# Minibinder design against a bacterial aminomethyltransferase folate-binding domain-containing protein

Target sequence: MPTTRKSPIVHLVAAAPALVQAALHHPVDMVKLGAKGPRLVEWAEQHALALPERIYDTRPVGADGVLARVGTGELILECQPEDELWVRLNAALEAAEAGVYRVEQQSVTLVVQGDDAEGILAQACAVDLAREPVGRMVYTQVAGVACGVLPCGEDGQRAYRLWVDYSLAAYLWDALAAIAADITCAKTPD

Starting binder: NELLEEAERLWDESRELLRAYMRMRAKSKGSEEDEEELRRIRAELVPARVAALILERVLRAQQ

The two are predicted to dock like this:
């Protein structure tokens, strides 16, 4: 029984030029949840959940998902709704056990990828994300707004998953799309 | 329109900074000096591009 919040930007994505769509994606088929509380670690053991070891570490979940530890007692999961971990974590949170609380995720996911990803992010982010380790969350500003950023992929094919508040997603999409559309002009000497 | 001219100037400035950044990144050998120059360029580039984006949004809202 997966549930997703309706995306505020699907119409912007659909209207984007091909050049923008090559560099900037908005996955809509995944679901998110958060869990937080003083008993999160014990609760995770009770439910056979392999939490990442350090704060900001992540681990993959299925083909496209991620489990992120974003605090001592806080996690965020983004994955396919049919993933066994999604089903198990939702059921565990529905039990409403003391000391672990569902945290509704009001974020939108964007992915910056392709040959121009580093050139796009060099214009939007003060942190050199290409130097950050794959698989560790970086919380910083992108185009002036707070984002969680996850470098992912392999050498030469790195991508950057961005989590941005629902209320800022349209701005962030438009900002990154404008940068992506302009990138060809920056490469041409005139 | 002064706002439109400023937005265009900021876009042009940020394009020049990006060209400088990409050229330096292509030449970099990973030394600390090279990485410091990349950070210096990025420190100018990001504010210029963000200002241009914000100004464009203001202009769009005035229509």
């Amino acid at each position: 029984m997966p549930t997703t919040r309706k995306s505020p930007i699907v119409h912007l994505v659909a209207a984007a030029p091909a050049l923008v769509q090559a560099a900037l994606h908005h996955p809509v088929d995944m679901v998110k949840l958060g869990a937080k509380g003083p008993r999160l670690v014990e609760w995770a053991e009770q439910h056979a959940l392999a939490l990442p070891e350090r704060i900001y570490d992540t681990r993959p979940v299925g083909a496209d998902g991620v489990l992120a530890r974003v605090g001592t007692g806080e996690l965020i999961l983004e994955c396919q709704p049919e993933d066994e971990l999604w089903v198990r974590l939702n059921a565990a949170l529905e039990a409403a056990e003391a000391g672990v609380y569902r945290v509704e995720q009001q974020s939108v996911t964007l992915v910056v990828q392709g040959d121009d990803a580093e050139g796009i992010l060099a214009q939007a982010c003060a942190v050199d994300l290409a130097r950050e380790p794959v698989g560790r969350m970086v919380y910083t500003q992108v185009a002036g707004v707070a984002c969680g950023v996850l470098p992912c992929g392999e050498d030469g094919q790195r991508a950057y998953r961005l989590w941005v508040d629902y209320s800022l997603a349209a701005y962030l999409w438009d900002a990154l799309a404008a940068i992506a559309a302009d990138i060809t002009c920056a490469k041409t000497p005139d | 329109n002064e706002l439109l001219e400023e937005a265009e100037r900021l876009w042009d400035e940020s394009r020049e900074l990006l060209r400088a950044y990409m050229r330096m990144r292509a030449k970099s050998k990973g030394s600390e000096e090279d990485e410091e120059e990349l950070r210096r360029i990025r420190a100018e580039l990001v504010p210029a591009r963000v200002a241009a984006l914000i100004l464009e949004r203001v202009l769009r809202a005035q229509q």

All structures and outcomes here are a model's predictions, and no binding has been measured.

## 1. R42->Y

R42, on the binder's second helix, lies against target A122, A126 and D128. It also forms a salt bridge with D128 and hydrogen bonds with the backbone of target C125 and V127. Tyrosine is predicted to weaken binding greatly, and the starting design remains the current lead.

The model cannot place this variant reliably, so its contacts are unknown. A rigid, neutral ring probably cannot replace arginine's charge and multiple hydrogen bond donors at this target loop.

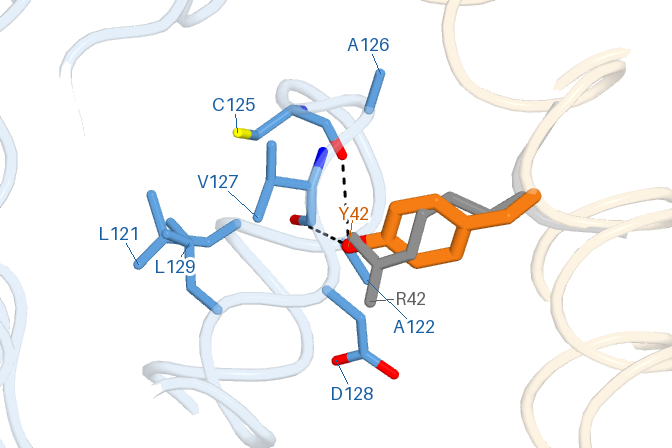
Binder R42->Y near target L121, A122 and C125 to L129, with the old side chain gray, the new one orange and target residues blue. Only one of the repeated predictions is pictured each time, with dashes for its possible hydrogen bonds; only those that persist from model to model count as bonds in the text.

## 2. L18->F

On the binder's first helix, L18 touches target Q123 and A186. With phenylalanine, computed binding goes up, and this variant becomes the current lead.

F18 keeps those contacts and also reaches target G119 and I183. Glycine leaves room on a helix surface, and the larger ring likely fills it while covering the nonpolar isoleucine.

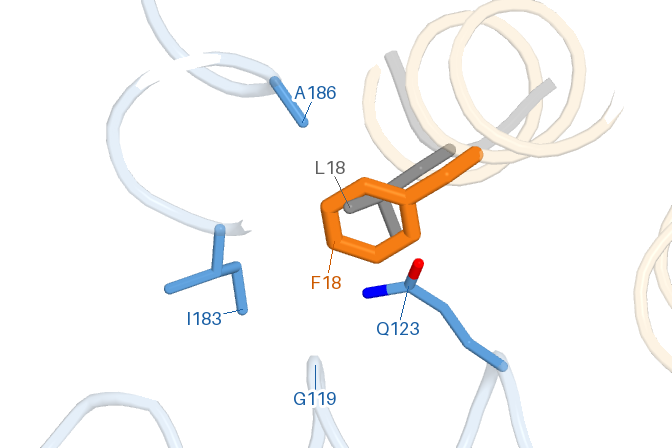
Binder L18->F with target G119, Q123, I183 and A186.

## 3. L38->G

Binder L38, on the second helix, has no lasting contact with the target. The glycine variant ranks about level with the current lead and is not kept.

G38 makes no steady contact either, although binder E35 now rests against target R131. The leucine seems to contribute little to the interface.

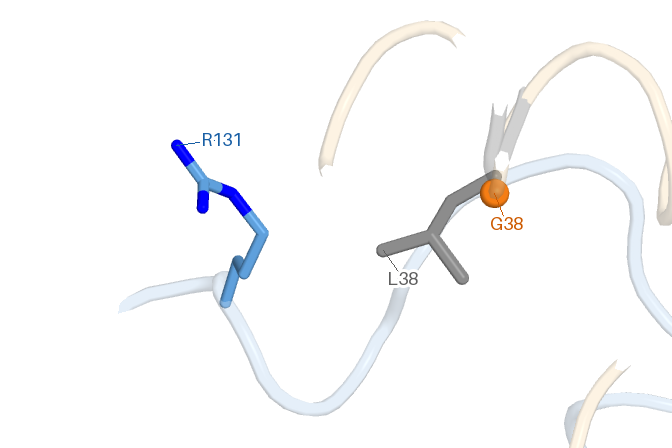
Binder L38->G with target R131.

## 4. L45->S

Binder L45 sits a helical turn beyond R42, against target Q123. By the model, the serine variant is less likely to bind, so leucine stays.

S45 loses that contact, and binder R49 no longer lies against Q123 either. A short, polar side chain probably leaves this part of the target helix poorly covered.

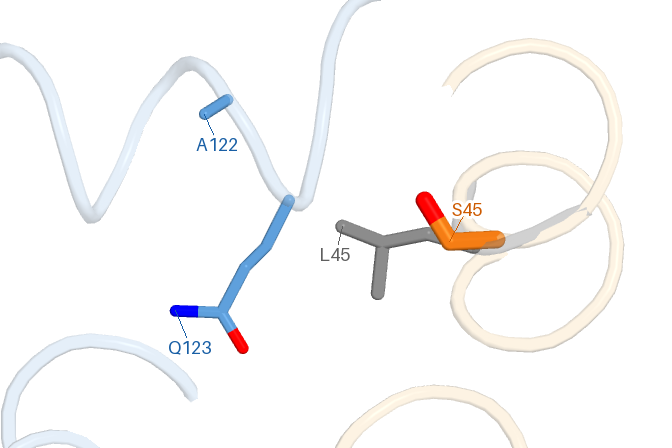
Binder L45->S with target A122 and Q123.

## 5. L45->I

This mutation swaps the same leucine, resting on target Q123, for its isomer. The change is computed to be unfavorable and is dropped.

I45 still touches Q123, while contacts elsewhere shift in both directions and offer no clear explanation. Isoleucine branches closer to the backbone and suits helices less well, so shape may matter here along with size and hydrophobicity.

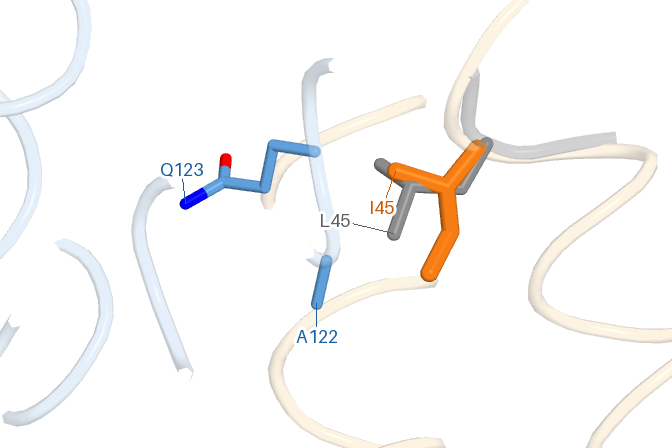
Binder L45->I with target A122 and Q123.

## 6. R60->K

Near the end of the binder's second helix, R60 only grazes target D174. Lysine leaves computed binding essentially unchanged, and the current lead stands.

K60 is just as marginal a partner for D174. Both residues are long and positive, which likely makes them interchangeable at the edge of the interface.

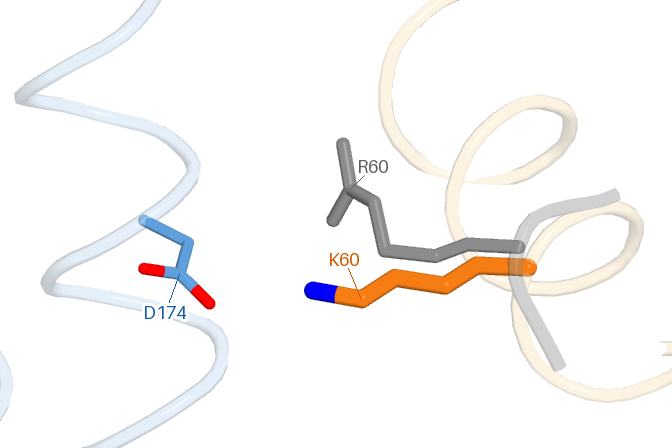
Binder R60->K with target D174.

## 7. R49->K

Binder R49, on the second helix, lies against target Q123 and I179, hydrogen bonds with Q123 and forms a salt bridge with target D182. Lysine is predicted to strengthen binding and joins F18 in the current lead.

K49 keeps the hydrogen bond and both packing contacts but loses the salt bridge, so the contacts do not explain the gain. Its slimmer tip may fit more easily between the target's helices.

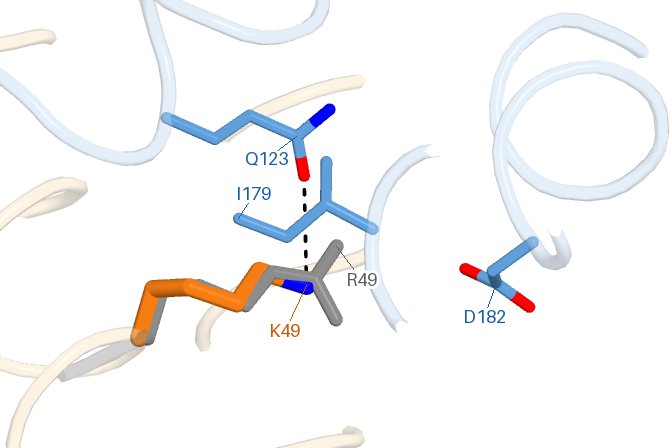
Binder R49->K with target Q123, I179 and D182.

## 8. M22->I, P47->S and R57->H

These binder mutations arrive together. M22 on the first helix and P47 on the second have no steady target contact, while R57, farther along the second, rests on target Y171. The variant ranks higher, and all three mutations are carried forward.

I22 now touches target K187, S47 stays clear of the target, and H57 keeps the Y171 contact. Elsewhere, binder R25 gains a salt bridge with target D128 while nearing the like-charged R131, and binder R42 adds a hydrogen bond to the backbone of target L121. Removing a proline may regularize the helix, and histidine may suit the tyrosine ring, but no single mutation can be credited.

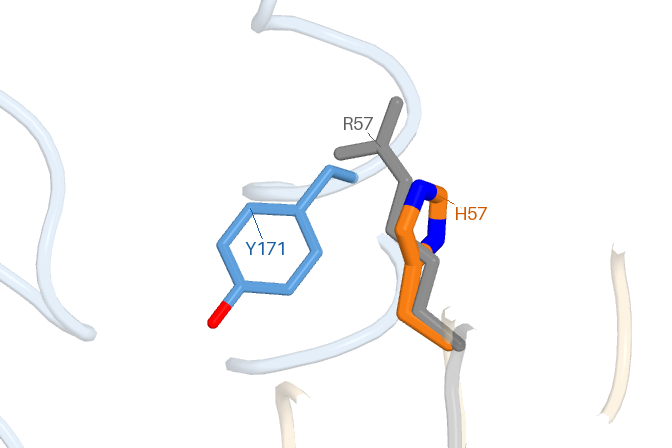
Binder R57->H with target Y171.

## 9. Y21->F

Binder Y21, on the first helix, leans on target A122. Removing its hydroxyl has no clear effect on predicted binding, and tyrosine is retained.

F21 only brushes A122. Binder R25 loses its pairing with target D128, and binder R42 its bond to target L121, which suggests that neither recent gain is essential.

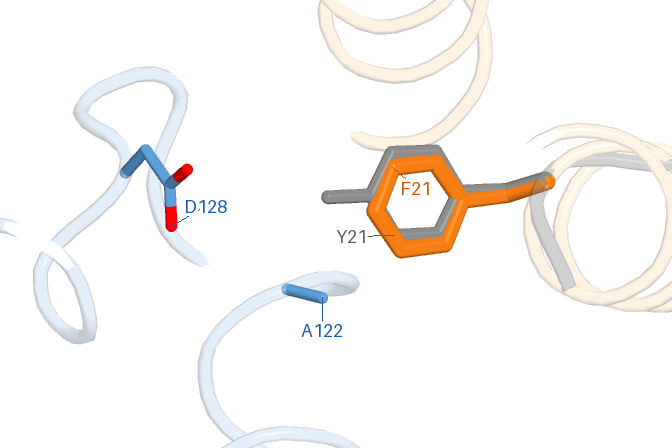
Binder Y21->F with target A122 and D128.

## 10. R25->L

On the first helix, binder R25 pairs with target D128 but also sits close to the positive target R131. The leucine variant is about as likely to bind, by the model, and is set aside.

L25 has no regular target partner. The lost attraction and the relieved repulsion may cancel, or both may simply be weak.

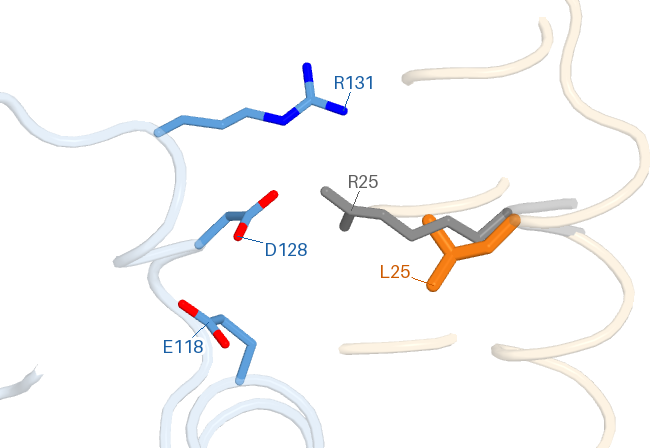
Binder R25->L with target E118, D128 and R131.

## 11. R19->P

Binder R19, on the first helix, hydrogen bonds with the backbone of target C185, A186 and T188. It also lies against A186 and forms a salt bridge with target D190. With proline, computed binding goes down, so arginine stays.

P19 keeps none of these contacts. Binder F18 also loses target A186 and K187, and binder I22 loses K187. Arginine likely caps the end of this target helix, whereas proline cannot donate hydrogen bonds and may distort the binder's own helix. The variant does not separate these costs.

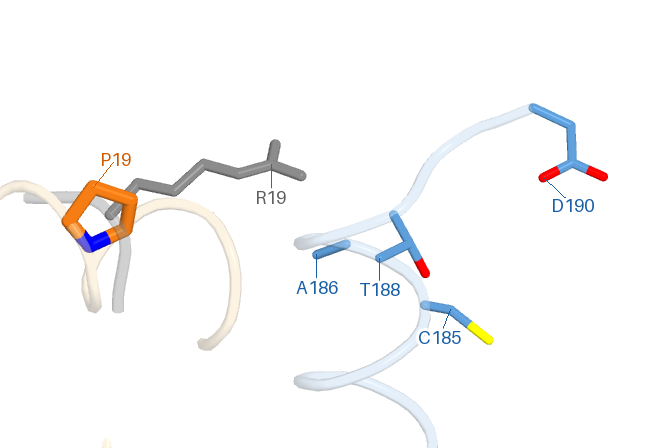
Binder R19->P with target C185, A186, T188 and D190.

## 12. L45->H

Binder L45, still against target Q123, is now replaced by histidine. This variant ranks far lower than the current lead and is discarded.

H45 touches Q123, but binder F18 loses target G119, I183 and A186 and contacts A122 instead. The polar ring may push F18 out of its site. Together with the serine and isoleucine variants, this suggests a space closely matched to leucine.

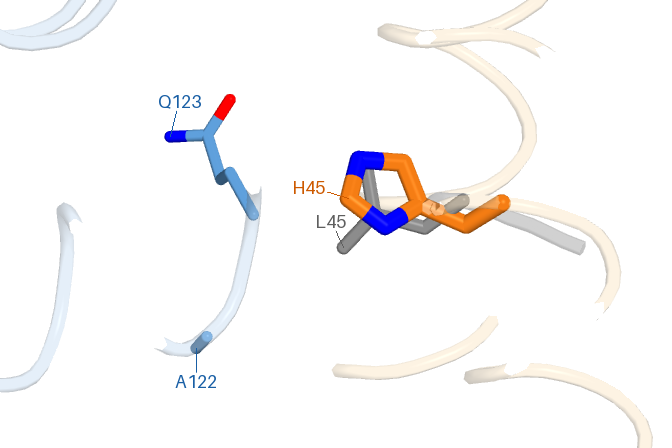
Binder L45->H with target A122 and Q123.

## 13. I22->T

Binder I22 rests against target K187. The smaller, more polar threonine is computed to be roughly neutral, and isoleucine is kept.

T22 loses the contact, while binder R15 gains one with target C185. Touching K187 from this position appears dispensable, so it probably does not account for the gain in variant 8.

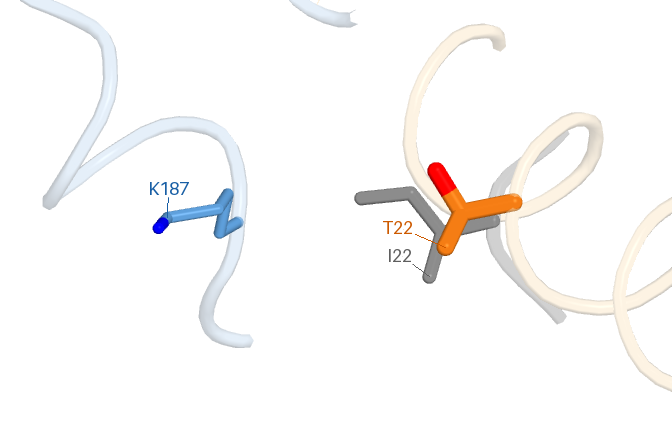
Binder I22->T with target K187.

## 14. R42->F

In the current lead, binder R42 hydrogen bonds with the backbone of target L121, C125 and V127, touches A122 and A126, and pairs with D128. Phenylalanine is predicted to weaken binding and is not adopted.

F42 lies against target A122, A126, V127 and D128, but the hydrogen bonds and salt bridge are gone. Binder V46 also loses target Q123 and A124 while gaining A126. As with tyrosine, an aromatic ring seems a poor substitute for arginine's polar interactions.

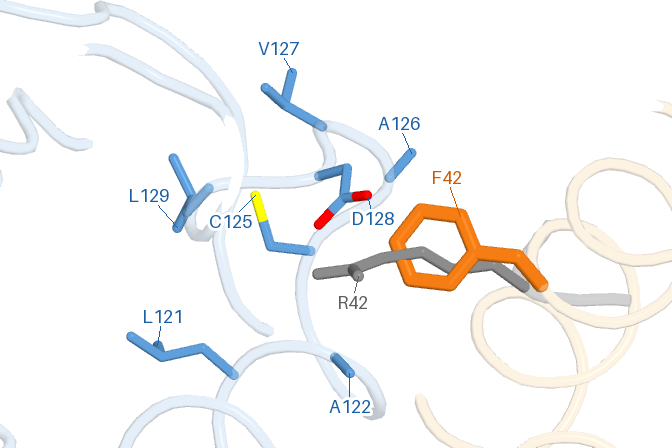
Binder R42->F with target L121, A122 and C125 to L129.

## 15. E35->R

Early in the binder's second helix, E35 forms a salt bridge with target R131. Reversing its charge leaves the ranking about the same, and the current lead is unchanged.

R35 now faces R131 with a like charge, and binder R25 loses its contacts with target D128 and R131. These peripheral charges are probably screened by water and count for little.

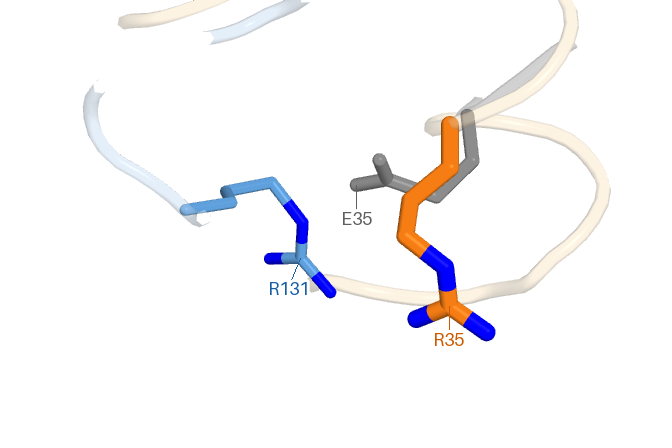
Binder E35->R with target R131.

## The final design

The best design overall is variant 8, which carries L18->F, M22->I, P47->S, R49->K and R57->H. It ranks far higher than the starting binder, and the model is confident in its interface.

Final binder: NELLEEAERLWDESRELFRAYIRMRAKSKGSEEDEEELRRIRAELVSAKVAALILEHVLRAQQ

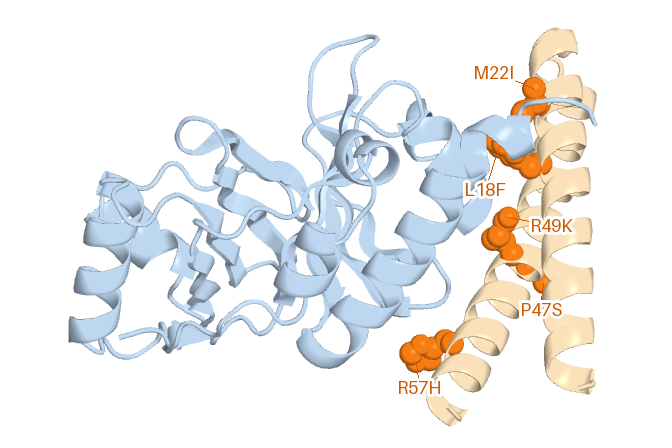
The final complex, with the target pale blue, the binder pale orange and side chains that differ from the start shown as orange spheres.

## What the predictions favor

The predictions favor an interface carried by binder positions 18, 19, 42, 45 and 49. Position 18 prefers phenylalanine to leucine over target G119, Q123, I183 and A186. Beside target Q123, they favor leucine at 45 and lysine over arginine at 49. Arginine suits 42, where it meets the target loop's backbone and D128. It also suits 19, at the target helix end near A186, although only proline was tried there.

Binder W11, R15, V46, V50 and L53 also contact the target but were never varied, and S47 and H57 are supported only as part of a group. Positions 21, 22, 25, 35, 38 and 60 tolerate the substitutions tried, and peripheral salt bridges seem to add little. The predictions argue against aromatic rings at 42, proline at 19, and serine, isoleucine or especially histidine at 45.